A binder for this site on a SAM-dependent methyltransferase from a Gammaproteobacteria bacterium faced a mixed chemical problem. The surface is mostly helical, with glutamates, lysines and glutamines lying among leucines, an isoleucine and aromatic rings. Covering the oily groups can also strip water from their polar neighbors, which then need new partners.

The target sequence was: MIADFNDAFHRHKQDCQILYEEKRWANADHLAGLAAECGLKAVMMALGMPVDKKSGSPRSKKYRVHLPAIWNAFQQFVANTHGAILALHLSTPSPFAHPHVWHVAQRYEPQSNFTKAVVDDHLEGLKEVENVYNRAKLAGFI

The starting binder was an antibody Fv: VH: EVQLVESGGGLVQPGGSLRLSCAASGFTLSDNSAHWVRQSPGKGLEWVARIIMNAGYSRYADSVKGRFTISADTSKNTAYLQMNSLRAEDTAIYYCSRNKVMYNNGLAYWGQGTLVTVSS VL: DIQMTQSPILLSASVGDRVTITCRASQDEDNDLAWYQQRTNGSPRLLIYSATNLYSGVPSRFSGSRSGTDFTLTISSLQPEDEADYYCQQDPPSHYTFGAGTKVEIK

Structure prediction before any mutation:
């Protein structure tokens, strides 16, 4: 099993949109966070983040983290690369940390905890990651 | 800069078929939804169909369901609208449009439109 | 099935006037709304998305607001180049339905 963060980024975004259009808030929100995390990791890899060749996971424990932590880790990582300007396109605090915290464990929470308003706030974060990803692609990093 | 160019419009008899194309340039839009929106002469805008590009997941307006098929070729960054069993009321300028990013950001990109005339 | 009732159908105003256009959804179904401008012989142009957000490059005299099922587009000081047709559209999740349009004319 080898992680492919670029493939996962695109797949989770597309499925998030499908679920959003069907008003399936809980799983739309879950995929929004997974997509954003994968997008950030894909850009970090393009900027030289080492990964384990067998698993595809980040070699450093510092970067084997989920949202919202990966948001700050991305900003710290790119600051020391030729992609440092990309960090300027991510909000502080992360939309996945405020006003609503996104956490991978939410996949176990009841459906009633998730509303359109929660998803929309997290989607602002995913839009920021898409902008960063697209800027990285235009710059030739990806 | 993103550009959308529609093609394939023309004159067709009722019951006929046409295939519209919408080619996008300016790249990095492969995940964006593609929409077809039409405008009859002297009338307003009517949404026709949408496809989520790589997923192939489509929706249609009730007025065209079963007669029109939206499709995409992501390797060419192109969306298509196959229009079958055309009726006089399908006469319109057909616009292609796309979101700038995924989700609820409105239709940021529009082509110039292609005219479809359904008349005997 | 959601209907979008857009009003007025025709609005005639002078340069400098504050102009408001309203769209009302027949039901409150967690839908958002976008606003578009279409000048004569032109393609539609996105003005406002998600009911209140100004699209990049759109003049700041344009704004959007929402109160329940009522959505409003405001032009704070009408300019000659604002003469156009204006449309609201439901924006995901369900139907992408456009309002019937408002023609804005300069007196």
């Amino acid at each position: 099993m080898i992680a492919d963060f670029n493939d996962a980024f695109h797949r989770h975004k597309q499925d998030c949109q499908i679920l959003y259009e069907e008003k399936r808030w809980a799983n739309a929100d879950h995929l929004a966070g997974l997509a954003a995390e994968c997008g950030l990791k894909a850009v970090m890899m393009a900027l030289g983040m080492p990964v384990d060749k067998k698993s595809g996971s980040p070699r450093s424990k510092k970067y084997r983290v989920h949202l919202p932590a990966i948001w700050n880790a991305f900003q710290q990582f790119v600051a020391n690369t030729h992609g440092a300007i990309l960090a300027l396109h991510l909000s502080t605090p992360s939309p996945f940390a405020h006003p609503h915290v996104w956490h991978v464990a939410q996949r176990y929470e009841p459906q009633s905890n998730f509303t359109k308003a929660v998803v929309d706030d997290h989607l602002e974060g995913l839009k920021e990651v898409e902008n960063v990803y697209n800027r990285a692609k235009l710059a030739g990093f990806i | 800069e993103v550009q959308l160019v529609e093609s394939g419009g023309g004159l067709v008899q009722p019951g006929g078929s046409l295939r519209l194309s919408c080619a996008a340039s300016g790249f990095t839009l492969s995940d964006n939804s593609a929409h077809w929106v039409r405008q009859s002469p002297g009338k307003g805008l009517e949404w026709v169909a949408r496809i989520i590009m790589n997923a192939g997941y489509s929706r249609y307006a009730d007025s065209v369901k079963g007669r029109f098929t939206i499709s995409a070729d992501t390797s060419k960054n192109t969306a298509y609208l196959q229009m079958n069993s055309l009726r006089a009321e399908d006469t319109a300028i057909y616009y292609c449009s796309r979101n700038k990013v995924m989700y609820n950001n409105g239709l940021a990109y529009w082509g110039q439109g292609t005219l479809v005339t359904v008349s005997s | 099935d959601i209907q979008m009732t857009q009003s007025p159908i025709l609005l005639s105003a002078s340069v400098g006037d504050r102009v408001t256009i309203t769209c009302r959804a027949s039901q409150d179904e967690d839908n958002d709304l976008a606003w578009y401008q279409q000048r004569t012989n032109g393609s539609p142009r996105l003005l406002i998305y998600s009911a209140t957000n100004l699209y990049s490059g759109v003049p700041s005299r344009f704004s959007g607001s929402r109160s329940g099922t009522d959505f409003t587009l405001t032009i704070s000081s009408l300019q000659p180049e604002d003469e156009a047709d204006y449309y609201c559209q439901q924006d995901p999740p369900s139907h992408y339905t456009f309002g019937a349009g408002t023609k804005v004319e300069i007196k």

All structures and outcomes here were computed, with a model's assessment of the interface standing in for a binding experiment. Numbering runs sequentially along each chain. Binder residues are labeled heavy or light, and unlabeled residues belong to the target. Each mutant was built on, and compared with, the best design so far, called the parent.

## Heavy D31T

Heavy D31, in CDR-H1, formed a salt bridge with target K13 and hydrogen bonds with H10 and Q14. Threonine in its place was predicted to be tolerated, with no real change, and the parent was kept.

The threonine only rested against K13. The lost polar contacts may have been worth little overall, as often happens where water competes for them.

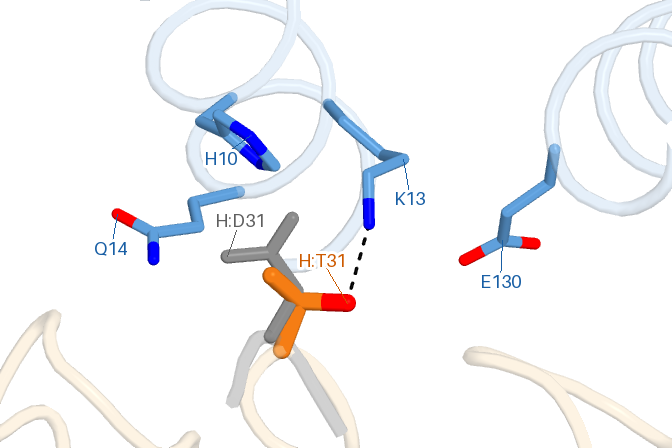
Heavy D31T, with the old side chain in gray, the new one in orange, and target H10, K13, Q14 and E130 in blue. These views use one predicted model apiece and draw its polar contacts as dashes; the text follows the consensus of the predictions, so the two can differ.

## Heavy Y103F

In CDR-H3, heavy Y103 lay against target C16, Q17, L123 and L126 and hydrogen-bonded to the backbone of K13. Removing its hydroxyl was predicted to stabilize the complex, and this mutant became the parent.

The phenylalanine kept C16, Q17 and L123 and reached Y20, while heavy M102 picked up L126. With no hydroxyl to satisfy, the ring was probably freer to settle among the nonpolar groups.

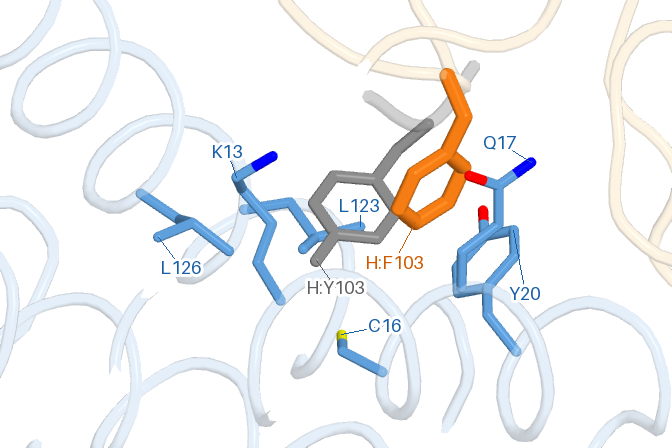
Heavy Y103F among target K13, C16, Q17, Y20, L123 and L126.

## Heavy R50P/I52F and light Y49F

In CDR-H2, heavy R50 paired its charge with target E21, and heavy I52 touched Q14, Q17 and I18. Light Y49, in the framework, only grazed K127. With all three mutated, the design was far less likely to bind, by the model, and was dropped.

The model could not place this mutant reliably, so there were no new contacts to read. Proline removed a positive charge and may have distorted the strand, while phenylalanine may have crowded the helix, but their effects could not be separated.

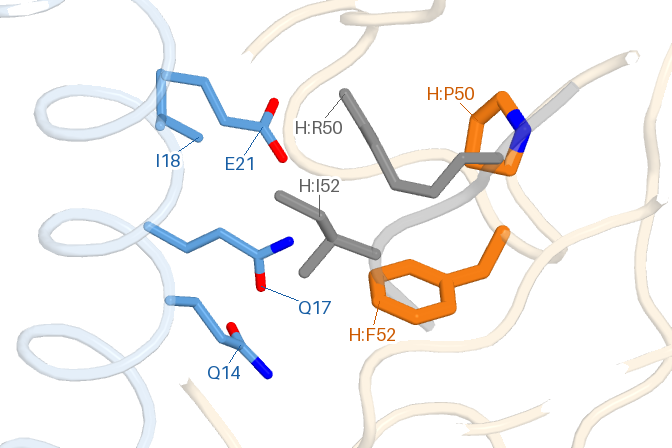
Heavy R50P/I52F laid onto the parent's pose, with target Q14, Q17, I18 and E21.

## Heavy Y57F and light N31H/Y96L

Heavy Y57 in CDR-H2 leaned on target I18, light N31 in CDR-L1 had no stable partner, and light Y96 in CDR-L3 hydrogen-bonded to E21. Predicted binding was weaker for the triple mutant, so the parent stayed.

The binder shifted on the target. Heavy F57 touched I18 and E22, and light H31 hydrogen-bonded to K23, but light L96 lost hold of E21. Heavy R59 also let go of E21 as heavy S33 took it up. This reshuffling around the glutamate may have been costly, though no single mutation could be blamed.

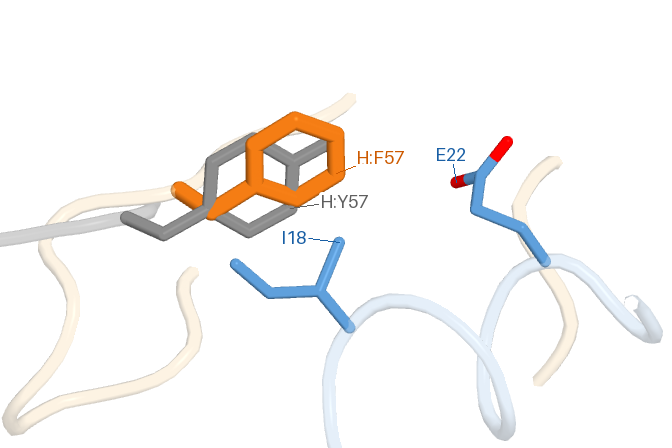
Heavy Y57F beside target I18 and E22.

## Heavy N105A

Heavy N105, in CDR-H3, made only a glancing contact with target K127 in the parent. Trimming it to alanine was predicted to be severely damaging, and the mutation was discarded.

The alanine made no lasting contact, heavy V101 came away from E130, and heavy F103 came away from Y20. The asparagine's own contact hardly explained so large an effect. It may have helped hold the loop in shape.

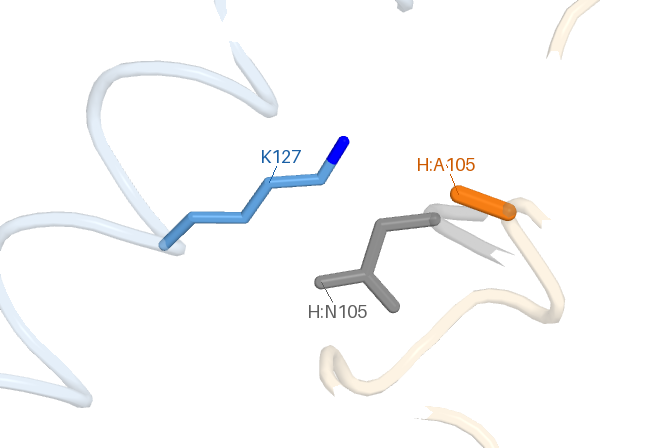
Heavy N105A near target K127.

## Heavy M102F and light P92G/S94G

Heavy M102 in CDR-H3 touched target K13, L126 and K127. In CDR-L3, light P92 sat against Y20, and light S94 brushed E21 and K23. Together the mutations were predicted to be advantageous, and all three were carried forward.

Heavy F102 lay against Q17, light G92 skimmed E21 and K23, and light G94 formed a main-chain hydrogen bond with the backbone of E21. Elsewhere, heavy A55 reached I18 and heavy Y57 reached E22. The glycines may have let their loop bend toward the target, and the ring may have offered a firmer surface than methionine, but the credit belonged to the set.

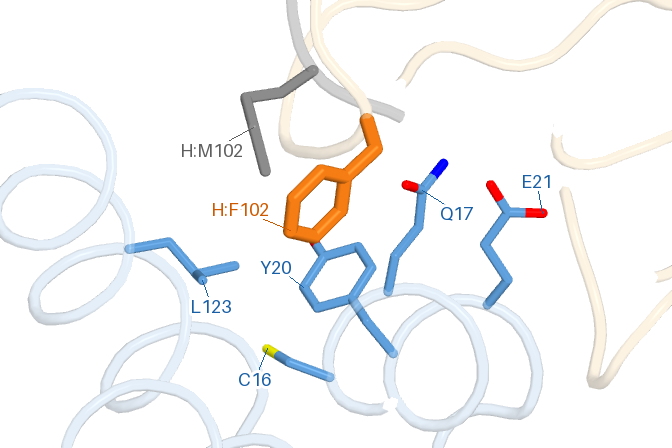
Heavy M102F, with the old binder laid onto the new pose, near target C16, Q17, Y20, E21 and L123.

## Heavy R59H

Heavy R59, in CDR-H2, formed a salt bridge with target E22. Histidine there was predicted to destabilize the complex, so the arginine remained.

The histidine still hydrogen-bonded to E22, but it is shorter and mostly uncharged at neutral pH. The glutamate apparently preferred a full positive charge, and new hydrogen bonds elsewhere, to Y20 and W25, did not make up the difference.

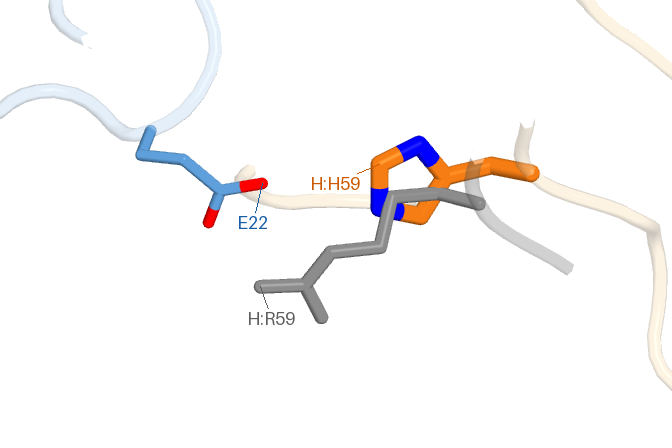
Heavy R59H beside target E22.

## Heavy S33N/Y57F and light D91V

Heavy S33 in CDR-H1 hydrogen-bonded to target Q17 and E21. Heavy Y57 covered I18 and E22 and now hydrogen-bonded to the latter, while light D91 in CDR-L3 just reached K23. This mutant's predicted binding was much weaker, and it was set aside.

Heavy N33 held only Q17, heavy F57 touched only I18, and light V91 had no regular partner. Losing hydrogen bonds to the neighboring glutamates was a plausible cause, although each mutation's share was unknown.

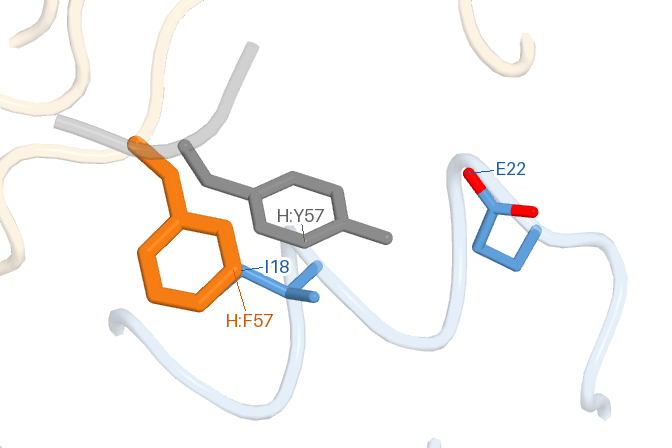
Heavy Y57F, one mutation of the three, with target I18 and E22.

## Heavy Y57F

This mutant changed heavy Y57 alone, removing the hydroxyl from a residue that lay over target I18 and hydrogen-bonded to E22. By the model it was less likely to bind, and the tyrosine was retained.

The ring still touched I18 and E22, which pointed to the missing hydrogen bond as the cost in this parent. The penalty was smaller than in the preceding mutant, suggesting that heavy S33N, light D91V or both had added harm there.

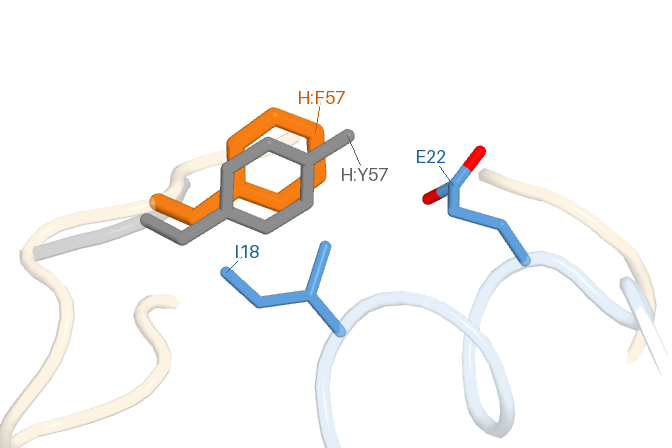
The single mutation heavy Y57F, with target I18 and E22.

## Heavy S30N

Heavy S30 sat in CDR-H1, in marginal contact with target E130. Asparagine was predicted to be damaging and was not adopted.

The new side chain found no consistent partner, while the backbone of heavy D31 gained a hydrogen bond to Q17. These contacts did not explain the result.

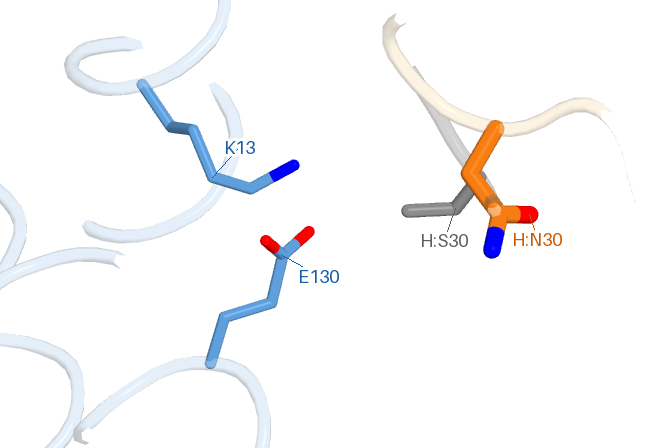
Heavy S30N near target K13 and E130.

## Heavy F103V and light S50T/Y96R

Heavy F103 rested on target Y20 and L123. Light S50 in CDR-L2 had no settled contact, and light Y96 by now only brushed E21. The combination was predicted to destabilize the complex, leaving the parent in place.

Heavy V103 kept L123 but lost Y20, and light T50 grazed K116. Salt bridges appeared between light R96 and E21 and between light D32 and K23. The loss of the large ring may have outweighed those pairings, though this mutant alone could not show it.

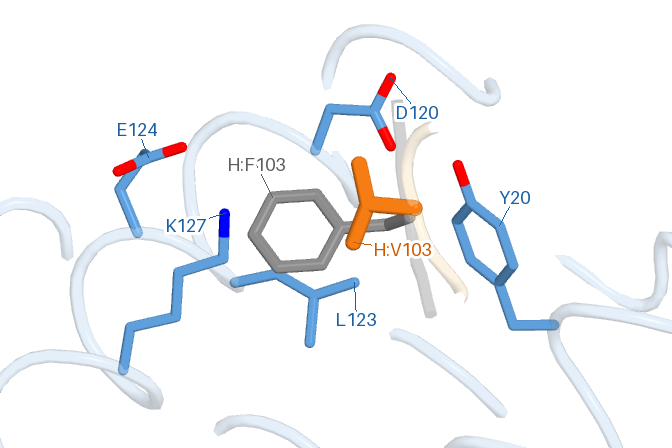
Heavy F103V with target Y20, D120, L123, E124 and K127.

## Heavy A55T

Heavy A55, in CDR-H2, touched target Q14 and I18. Predicted binding was essentially unchanged with threonine, and the parent kept its alanine.

The threonine met the same residues. The position seemed to have room for a slightly larger side chain without rewarding it.

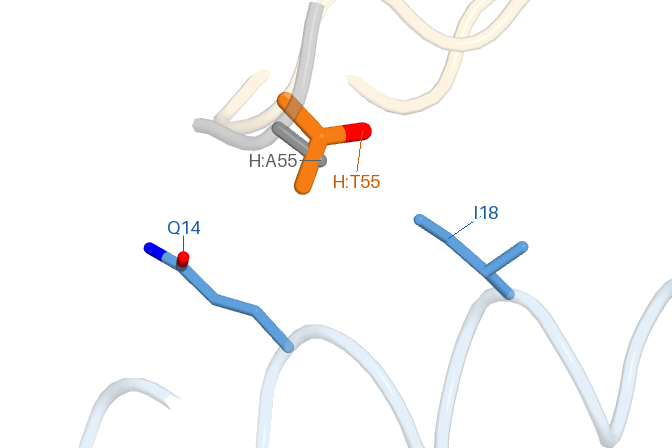
Heavy A55T beside target Q14 and I18.

## Heavy A108D

Heavy A108 lay at the base of CDR-H3, with no sustained contact with the target. Aspartate made the design more likely to bind, by the model, and this mutant became the parent.

The aspartate did not engage the target either, but contacts changed elsewhere. Heavy D31 gained a hydrogen bond to Q17, heavy N99 gained one to E21, and heavy V101 settled against Q17. Meanwhile heavy Y57 lost its hydrogen bond to E22, heavy A55 left Q14, and light D32 lost its salt bridge with K116. The benefit was presumably indirect, perhaps through the way the base of the loop positioned its tip.

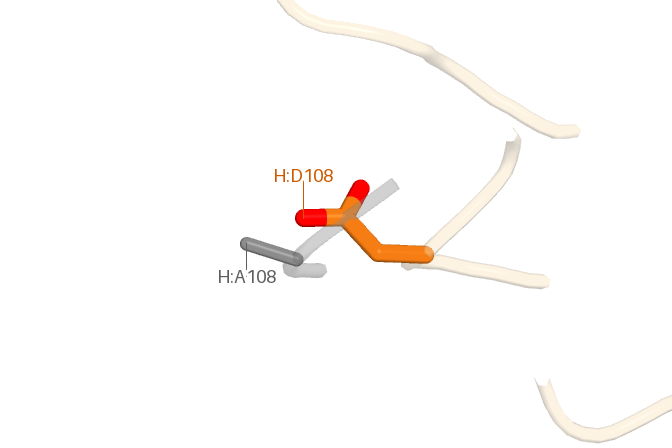
Heavy A108D, with no target residue close enough to draw.

## Heavy S58A

Heavy S58 lay between interface residues of CDR-H2 but had no regular target partner itself. Alanine was predicted to be tolerated, with no clear gain, so the parent was unchanged.

The alanine also stayed out of the interface, and the serine hydroxyl probably contributed little.

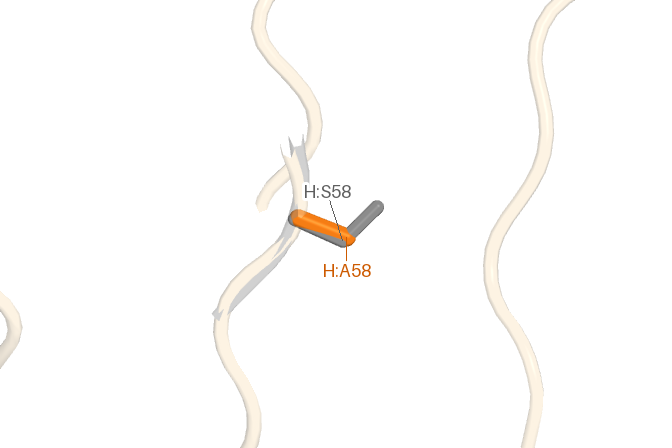
Heavy S58A, with no target residue near enough to be shown.

## Heavy Y57H

In this parent, heavy Y57 lay over target I18 and E22 without its earlier hydrogen bond. The histidine mutant was about as likely to bind, by the model, and was not carried forward.

Histidine kept the contact with I18 and gave up E22. Given the earlier penalty for phenylalanine, a ring with a polar group may suit this spot between an oily and an acidic side chain, although the two were tested in different parents.

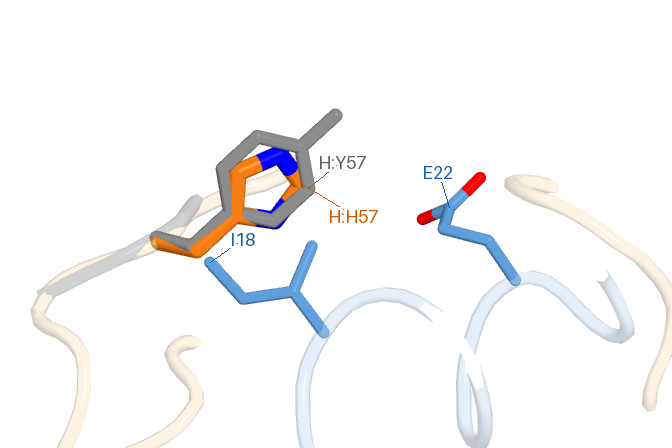
Heavy Y57H beside target I18 and E22.

## Heavy F103V

Heavy F103 now nestled against target D120, L123 and E124, and its backbone hydrogen-bonded to Y20. Valine, this time as the only mutation, was predicted to destabilize the complex greatly and was rejected.

It made only faint contact with Y20, K116 and K127. Farther off, heavy D31 lost K13 and Q17, and heavy V101 lost E21. Being hydrophobic was evidently not enough: a short, branched side chain probably could not span the surface that the ring had covered.

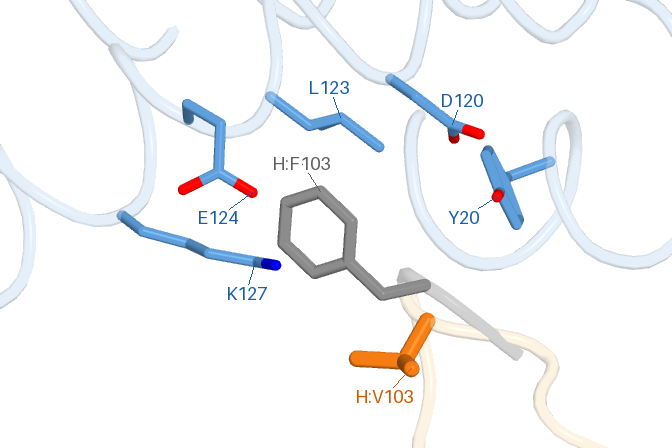
The single mutation heavy F103V among target Y20, D120, L123, E124 and K127.

## Heavy Y57S

Serine kept a hydroxyl at heavy position 57 but removed the ring that covered target I18 and E22. Predicted binding was far weaker, and the parent stood.

The serine made no dependable contact, and the binder moved. Heavy D31 lost K13 and Q17, heavy S33 lost E21, and light D32 regained K116 but came close to the like-charged D120. Since histidine had been tolerated and phenylalanine had cost less, a ring against I18 likely helped fix the binder's orientation.

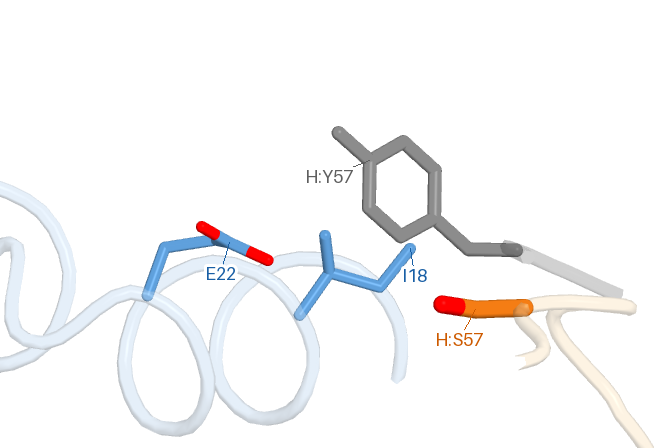
Heavy Y57S beside target I18 and E22.

## What this target wants

The best design overall carried heavy M102F/Y103F/A108D and light P92G/S94G. Its predicted binding was far stronger than that of the starting design, and the model was confident in its interface.

Its sequence was: VH: EVQLVESGGGLVQPGGSLRLSCAASGFTLSDNSAHWVRQSPGKGLEWVARIIMNAGYSRYADSVKGRFTISADTSKNTAYLQMNSLRAEDTAIYYCSRNKVFFNNGLDYWGQGTLVTVSS VL: DIQMTQSPILLSASVGDRVTITCRASQDEDNDLAWYQQRTNGSPRLLIYSATNLYSGVPSRFSGSRSGTDFTLTISSLQPEDEADYYCQQDGPGHYTFGAGTKVEIK

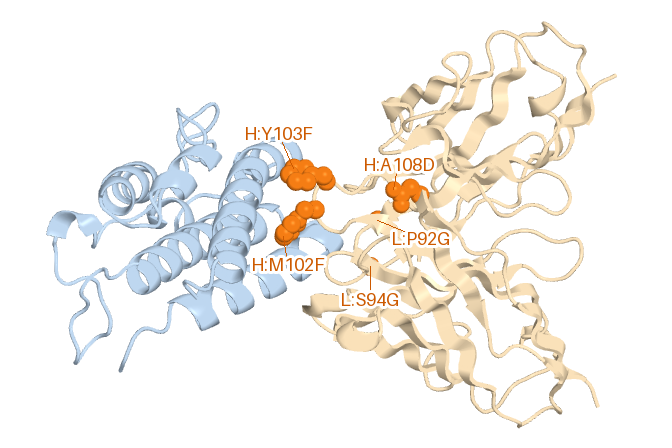
The whole final complex, with the target in pale blue, the binder in pale orange, and side chains that differ from the start as orange spheres.

The predictions favored aromatic rings on the nonpolar parts of the helices. In the final complex, heavy F102 lay among target K13, C16, Q17, Y20, L123 and L126, though its contribution was never isolated. Heavy F103 covered D120, L123 and E124, at a position where phenylalanine had outperformed both tyrosine and valine. Heavy I52, A55 and Y57 gathered around I18, and heavy position 57 did best with a polar ring, either tyrosine or histidine.

The model also favored positive charges and hydrogen-bond donors facing target E21 and E22. Heavy R50 paired with both, heavy R59 paired with E22, and heavy S33 and N99 hydrogen-bonded to E21. Aspartates met the lysines, light D32 at K23 and heavy D31 at K13, although the latter had been replaceable in the starting design.

Away from the main contacts, the predictions favored aspartate at heavy 108 and keeping heavy N105 and S30. They argued against small side chains at heavy 57 or 103, against removing the glutamates' partners, and against assuming that a loop residue with little target contact is free to change.